A tyrosine lies on one strand of this DUF3757 domain-containing protein from Xanthomonas, sharing a greasy patch with valines and a phenylalanine. An 84-residue helical minibinder was modelled against it. All structures and outcomes here were computed by structure prediction, and none has been tested by experiment.

Target sequence: MIRPLTPLILAGMLLPPAAASASGKQPAQDLARCPAPETVHYQAGRYRAPVRLNVGSGNGVWASTLKPNAGSPRHLSSALYYGTLAAAAPSTGVLVNCSYTLRAGTQVDLAYFDRLTPQTQRNLIVTLQDPSRWQLDEETPAPGREQFYACPRGGEIRSAVDCAFEPLRLE

Starting binder: QNAFEKFFEKLEELVEKIEDEDGPENKEAVRFLTILLHQFKKKFKDNNKDGDGPVFDFDFEEDLELYFWEFLLFRRRRRRRRRR

This is the structural model for those sequences.
Amino acid sequence: MIRPLTPLILAGMLLPPAAASASGKQPAQDLARCPAPETVHYQAGRYRAPVRLNVGSGNGVWASTLKPNAGSPRHLSSALYYGTLAAAAPSTGVLVNCSYTLRAGTQVDLAYFDRLTPQTQRNLIVTLQDPSRWQLDEETPAPGREQFYACPRGGEIRSAVDCAFEPLRLE
Amino acid sequence: QNAFEKFFEKLEELVEKIEDEDGPENKEAVRFLTILLHQFKKKFKDNNKDGDGPVFDFDFEEDLELYFWEFLLFRRRRRRRRRR
Repeated sequence: MIRPLTPLILAGMLLPPAAASASGKQPAQDLARCPAPETVHYQAGRYRAPVRLNVGSGNGVWASTLKPNAGSPRHLSSALYYGTLAAAAPSTGVLVNCSYTLRAGTQVDLAYFDRLTPQTQRNLIVTLQDPSRWQLDEETPAPGREQFYACPRGGEIRSAVDCAFEPLRLE
Repeated sequence: QNAFEKFFEKLEELVEKIEDEDGPENKEAVRFLTILLHQFKKKFKDNNKDGDGPVFDFDFEEDLELYFWEFLLFRRRRRRRRRR
């Protein structure tokens, strides 16, 4: 009885990490995606999609910058994300925009705005649903782990759910 | 390498230095500006070829400096919050 288990062994037995079991207790949130191309319309000098996310004021909109009308969108071509990409932890960052190919063959980028009047641009913070669908788009010059990633990882987007995300907040 | 590309490289370096010097409380502002500069650079290249349109309808180099100046004013306003 003079060799009880060391405190390290007892500490290890007392603390199976609740974090391992807690990884499955995330609250459910609305899964979101880039607006379908058929919901994107040209209005008042911008391409717009009225799909609201449950963040910020709740009155948000996807919108492009002011630009000439070049026809309706044919398909969603890509999504752009700036943040971290992790396999074993949440990939959290900014959903920068959704890009569409127009009938004329040119591209348009829609970002999420909390409102357009007055125009208020805030970063849409998200968690990526499937980080494996994203690939490095451009290496940032800044130190740190945040970089630009694009979806799809390869080929073309088959549906908007390939690049799905959970909206967390506006910053 | 043309003058616009060199200008963007210098702005990216300046943003990086601000991030290093200002610490974590300005992380949101630096992140926003990093994204803005990246999108400006992309749209400038696209406007010269694909016609996506400029973000602004004015002198691009002068306007980019004004954005950088507004970023500095934004940081000063946050530091002045203690006046409440």

At the start, the binder's second helix laid Ile35 on the target's Tyr82, Val94, Val96 and Phe148, while its Arg31 formed salt bridges with the target's Glu146 and Glu171. Every swap below was made in the binder, on the best design so far, and judged against that design.

The first trial swapped Glu28 to Ile, Phe32 to Lys, Gln39 to Leu and Phe56 to Tyr, and predicted binding was stronger. Ile28 still rested on the target's Glu171, without the former clash of negative charges. Lys32 replaced packing on the target's Gln121 with a backbone hydrogen bond, and Leu39 offered the target's Val96 a greasier partner. Position 56 had no steady contact either way. The pose moved and no swap could be singled out; all four were kept.

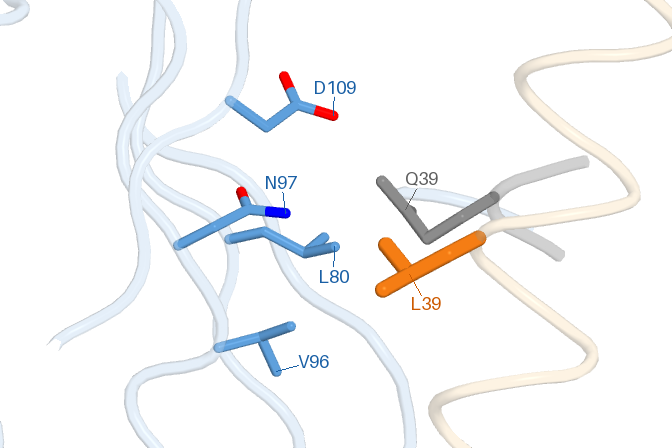
Gln39 to Leu, with the old side chain gray, the new one orange and the target's Leu80, Val96, Asn97 and Asp109 blue. Dashes in these pictures mark polar contacts in a single prediction; some don't hold up in repeat predictions, and the text doesn't count them.

Swapping the binder's Leu66 to Glu left predicted affinity essentially unchanged. On the third helix, the leucine had packed against the target's Phe113 and Pro118; the glutamate found no lasting partner as the binder shifted. That packing was apparently dispensable, but the swap was not retained.

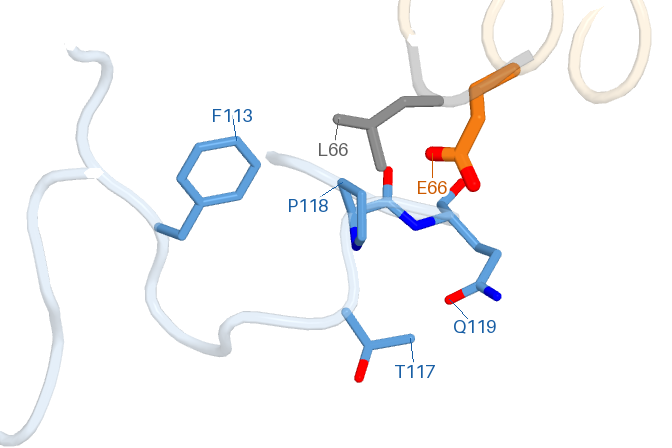
Leu66 to Glu beside the target's Phe113, Pro118 and Gln119.

Next came Thr34 to Lys, Phe58 to Arg, Glu62 to Leu and Leu66 to Glu, and computed binding went up. In a new pose, Glu66 formed a salt bridge with the target's Arg46 and hydrogen-bonded to the backbone of the target's Leu66. Leu62 settled on the target's Pro68, which Arg58 only grazed. Lys34 stayed on the target's Tyr82, though near its like-charged Arg145. Since Glu66 alone had been neutral, the gain presumably needed the other swaps. This became the best design so far.

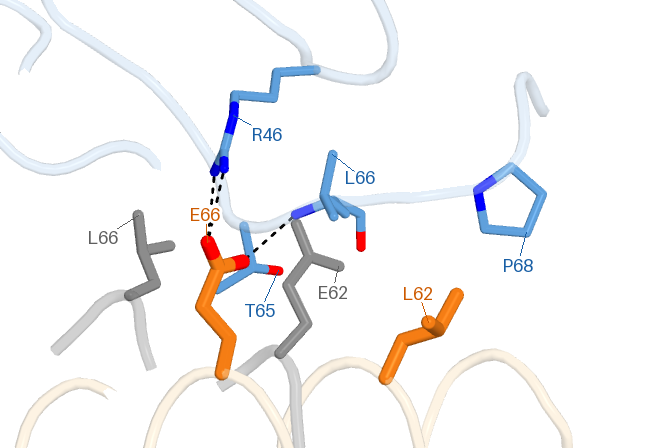
Leu66 to Glu and Glu62 to Leu by the target's Arg46, Thr65, Leu66 and Pro68, with the old binder laid onto the new pose.

With Tyr67 swapped to Lys, the binder was predicted to bind worse. The tyrosine had only brushed the target's Thr65 and Asp109, whereas the lysine hydrogen-bonded to the backbone of its Pro118. But the binder moved, losing salt bridges from Lys43 to the target's Asp109 and from Asp59 to the target's Lys67, which probably outweighed the new bond.

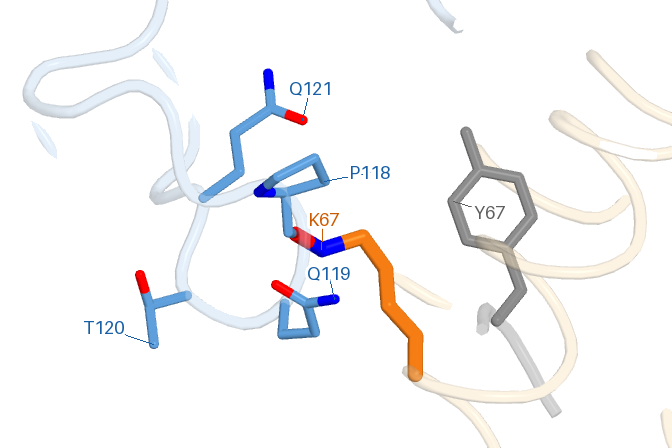
Tyr67 to Lys near the target's Pro118 to Gln121, with the old binder laid onto the new pose.

Swapping Arg31 to Asp, Leu39 to Glu, Leu73 to Ile and Arg77 to Glu decreased predicted affinity. Asp31 gave up the bridges to the target's Glu146 and Glu171 and faced Glu146 with a like charge, a plausible cost. Glu39 hydrogen-bonded to the target's Asn97 but sat near its acidic Asp109. Ile73 stayed on the target's Gln119, while Glu77 let go of its Thr120.

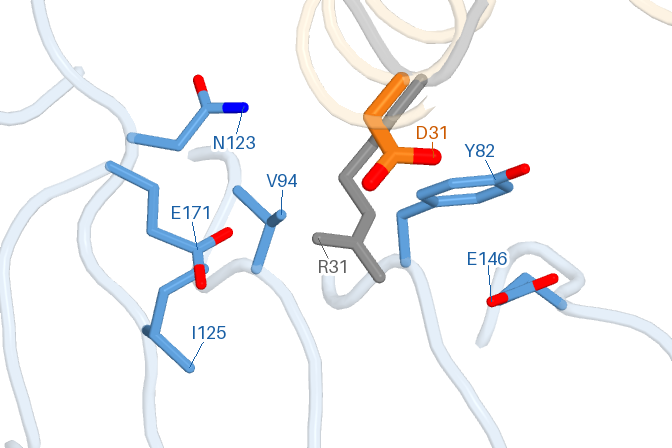
Arg31 to Asp among the target's Tyr82, Val94, Glu146 and Glu171.

The predicted effect of His38 to Trp was negative. Histidine had packed on the target's Phe148 and hydrogen-bonded to its Asp137. The larger ring added packing on the target's Leu80 but lost that bond, and the binder's Lys42 lost its bridge to Asp137. Polar pairing here seemed worth more than extra bulk.

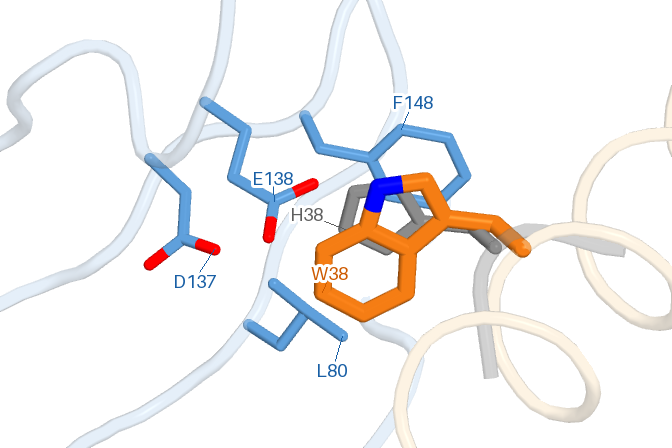
His38 to Trp beside the target's Leu80, Asp137 and Phe148.

Ile35 to Asp made predicted binding much weaker, and the model could no longer place the binder reliably. Isoleucine had covered the target's Tyr82, Val94, Val96 and Phe148. A carboxylate there would likely have to shed its water with no positive partner in return.

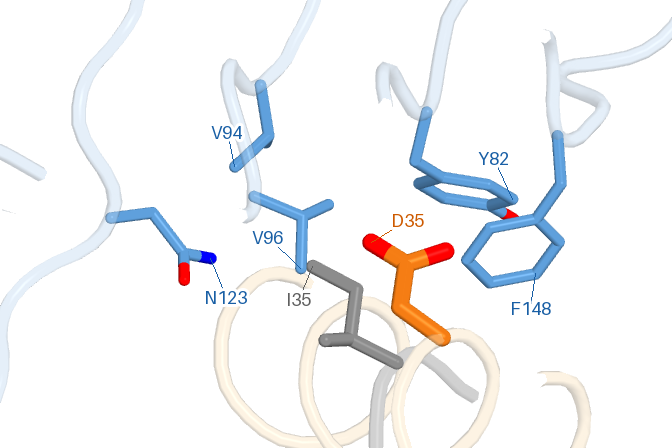
Ile35 to Asp, laid onto the earlier pose, by the target's Tyr82, Val94, Val96 and Phe148.

When Lys32 to Leu, His38 to Val, Asp63 to Tyr and Arg77 to Thr were combined, computed binding went down sharply. No trustworthy pose remained. The swaps removed side chains that had hydrogen-bonded to the target's Gln121, Asp137 and Thr65, paired with its Lys67 and packed on its Thr120, but the blame could not be divided.

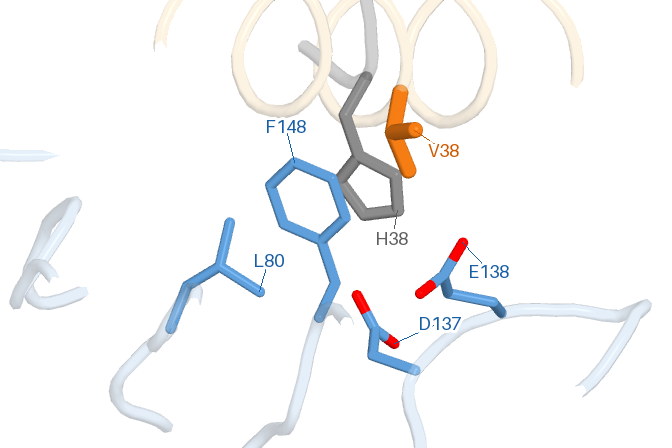
His38 to Val, laid onto the earlier pose, near the target's Asp137 and Phe148.

A trial of Glu19 to Arg, Ile35 to Ala, Glu66 to Arg and Leu73 to Phe greatly decreased predicted affinity. In the altered pose, little Ala35 reached only Val96 of the target's greasy patch. Arg19 hydrogen-bonded to the target's Tyr82 but turned a bridge with its Arg145 into a meeting of like charges. Arg66 lost the target's Arg46, and Phe73 its Gln119. Thinner packing and reversed charges may both have contributed.

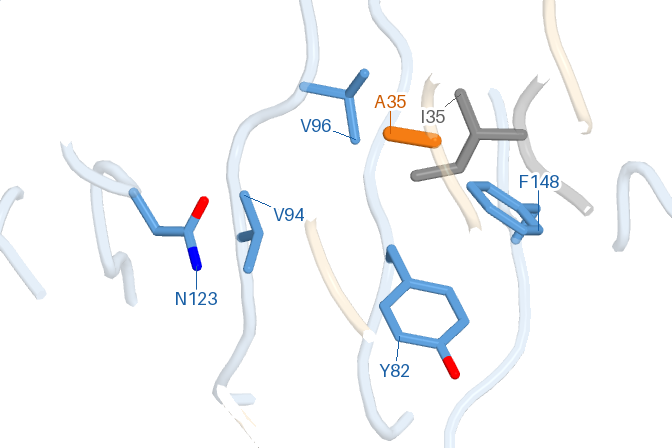
Ile35 to Ala facing the target's Tyr82, Val94, Val96 and Phe148.

The design with Ile28 to Lys, Lys34 to Trp, Ile35 to Met and His38 to Leu was predicted to bind far worse. Lys28 stayed on the target's Glu171 without forming a salt bridge, and Trp34 left its Tyr82. Met35 covered much of the patch but missed the target's Val96, and Leu38 could not hydrogen-bond to its Asp137. The binder shifted, and its Arg31 came off the patch. Greasiness alone was apparently no substitute for fit.

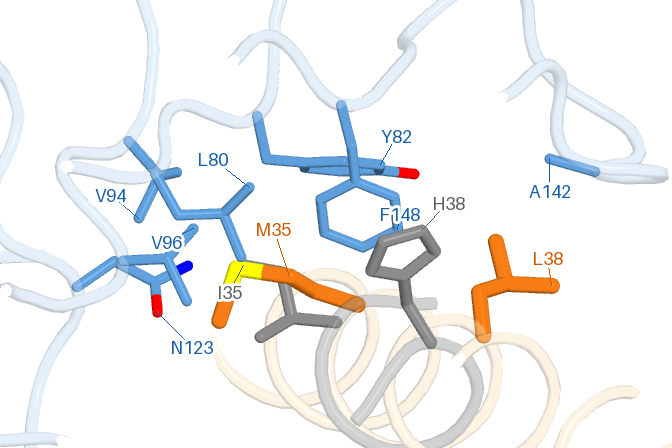
Ile35 to Met and His38 to Leu by the target's Tyr82, Val94, Val96 and Phe148.

After Phe40 to Thr, Lys42 to Arg, Arg58 to Ala and Asp59 to Asn, predicted binding was weaker. Arg42 preserved the bridge to the target's Asp137, position 40 still had no steady partner, and Ala58 gave up only a glancing touch. The likelier cost was neutral Asn59, which lost the target's Lys67, as did the binder's Asp63 in the shifted pose.

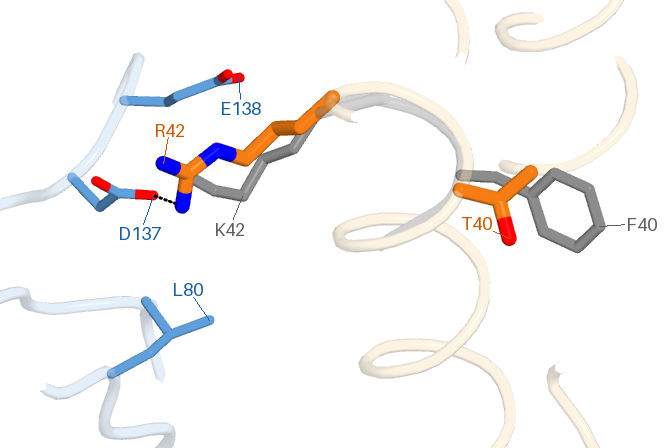
Lys42 to Arg and Phe40 to Thr with the target's Leu80, Asp137 and Glu138.

Ile28 to Ala, Asp59 to Leu, Asp63 to Glu and Tyr67 to Arg together had a negative predicted effect. Ala28 stayed on the target's Glu171, and Arg67 made only faint contacts. As the pose changed, Leu59 packed on the target's Leu66 and the longer Glu63 took the target's Arg46 from the binder's Glu66. Neither 59 nor 63 now paired with the target's Lys67, suggesting a poor exchange.

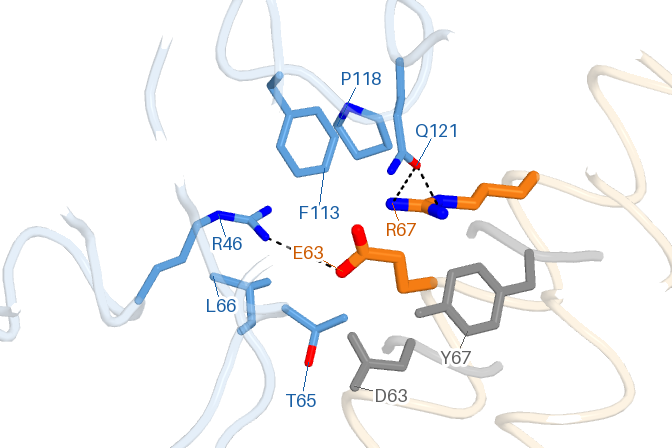
Asp63 to Glu and Tyr67 to Arg near the target's Arg46, Thr65 and Phe113, with the old binder laid onto the new pose.

Leu62 to Phe lowered computed binding. Leucine had rested on the target's Pro68, while phenylalanine held no steady contact. The rigid ring perhaps fitted this loop less readily.

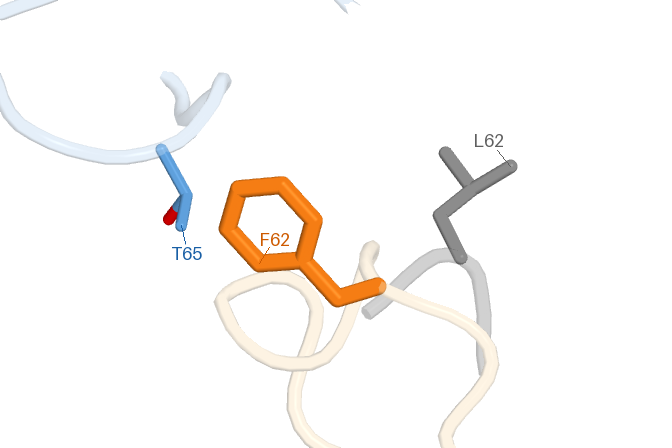
Leu62 to Phe near the target's Thr65, with the old binder laid onto the new pose.

With Lys34 to Val, Ile35 to Val, Asp59 to Leu and Arg77 to Phe, predicted affinity decreased steeply. Val34 gained the target's Phe148, but Val35, a carbon shorter than isoleucine, lost it and Val94. Leu59 and Phe77 found no partners, and the displaced binder's Asp63 left the target's Thr65 and Lys67. Both helices appeared to have lost some grip.

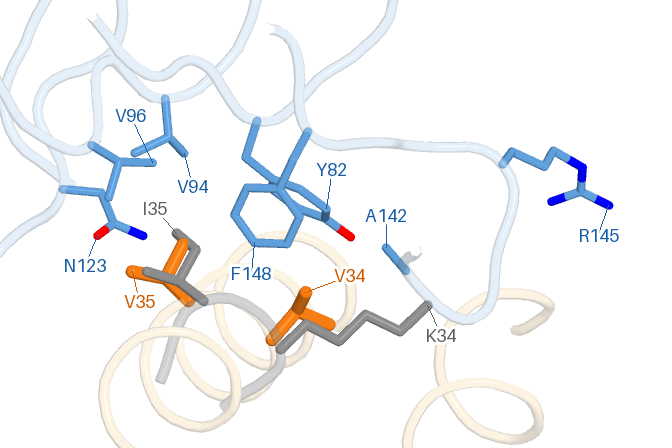
Ile35 to Val and Lys34 to Val by the target's Tyr82, Val94, Val96 and Phe148.

Swapping Ile28 to Asn, Lys45 to Arg, Arg58 to Trp and Asp63 to Tyr gave weaker predicted binding. Asn28 added hydrogen bonds to the target's Asn123 and the backbone of its Glu171, while Arg45 and Trp58 lost only marginal contacts. Tyr63, however, gave up the target's Lys67, and the binder's Asp59 and Glu66 also lost their salt bridges, probably the greater cost.

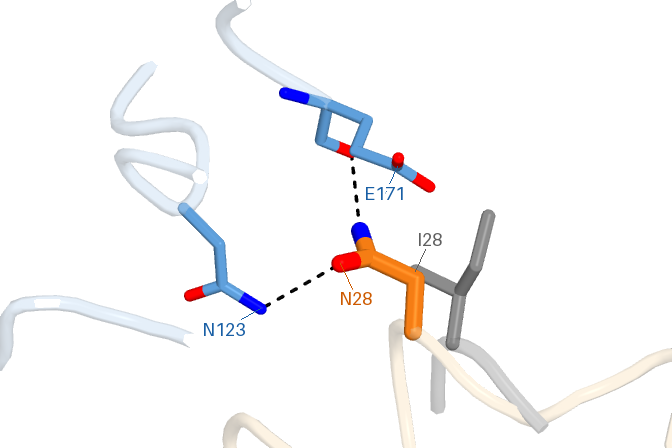
Ile28 to Asn beside the target's Asn123 and Glu171.

Lys32 to Glu made predicted binding much stronger. Lysine had hydrogen-bonded to the backbone of the target's Gln121; glutamate merely skimmed its Arg122 and Asn123. The gains lay elsewhere: the binder's Glu70 formed a salt bridge with Arg122, and its Arg77 packed on the target's Gln119 and Arg122, although Lys43 lost the target's Asp109. Reversing the charge may have made the binder more hospitable to Arg122. The swap was carried forward.

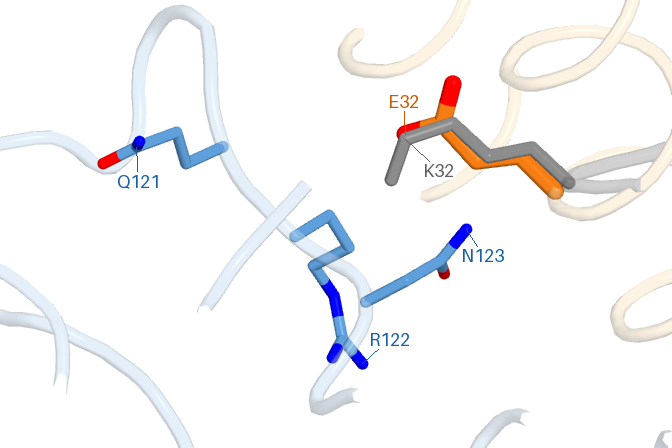
Lys32 to Glu next to the target's Gln121, Arg122 and Asn123.

Arg31 to Asn, Ile35 to Ala, Leu39 to Phe and Arg81 to Gly sent computed binding far down. The binder had no dependable pose. Arg31 had bridged to the target's Glu146 and Glu171, Ile35 had covered the patch with Leu39 at its fringe, and Arg81 had hydrogen-bonded to the backbone of the target's Thr120. Removing several anchors at once was presumably too much.

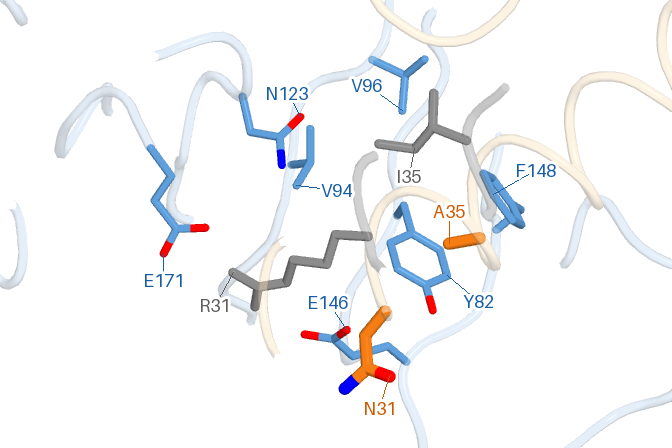
Arg31 to Asn and Ile35 to Ala, laid onto the earlier pose, by the target's Tyr82, Glu146, Phe148 and Glu171.

For Glu32 to Tyr, Glu66 to Asp, Glu70 to Asp and Arg77 to Met, the predicted effect was strongly negative. Asp66 kept the target's Arg46, but the shorter Asp70 lost its Arg122. Tyr32 hardly met the target, Met77 had no steady contact, and the binder's Arg80 and Arg81 slid off the target's Gln119 and Thr120. The hold around Arg122 seemed to have unravelled.

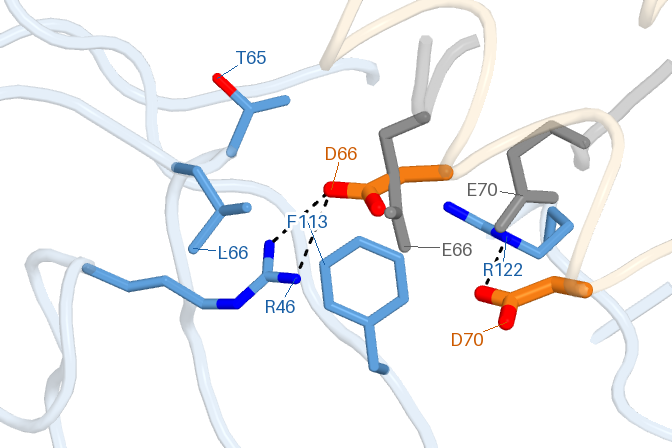
Glu66 to Asp and Glu70 to Asp near the target's Arg46 and Arg122, with the old binder laid onto the new pose.

The best design overall carried Ile28, Glu32, Lys34, Leu39, Tyr56, Arg58, Leu62 and Glu66. It was predicted to bind far better than the start, with a confidently modelled interface.

Final binder: QNAFEKFFEKLEELVEKIEDEDGPENKIAVRELKILLHLFKKKFKDNNKDGDGPVYDRDFELDLEEYFWEFLLFRRRRRRRRRR

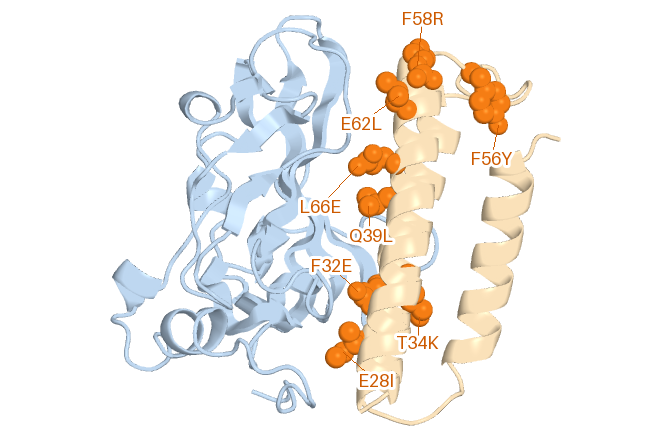
The final complex, with the target pale blue, the binder pale orange and the side chains that differ from the start as orange spheres.

For this target, the predictions favor isoleucine at binder position 35, covering the target's Tyr82, Val94, Val96 and Phe148. Beside it they favor Arg31 for the target's Glu146 and Glu171, and His38 and a basic residue at 42 for its Asp137. On the third helix they favor Leu62 on the target's Pro68 and well-placed acids: Asp59 and Asp63 for the target's Lys67, Glu66 for its Arg46 and Glu70 for its Arg122, with Glu32 nearby. The binder's Arg77, Arg80 and Arg81 complete the modelled interface along the target's Gln119 and Thr120. Many of these preferences rest on grouped swaps. The clearest things to avoid, according to the predictions, are aspartate at 35, lysine at 32 or 67, tryptophan at 38 and phenylalanine at 62; shrinking position 35 or removing the third helix's acids also accompanied weaker computed binding.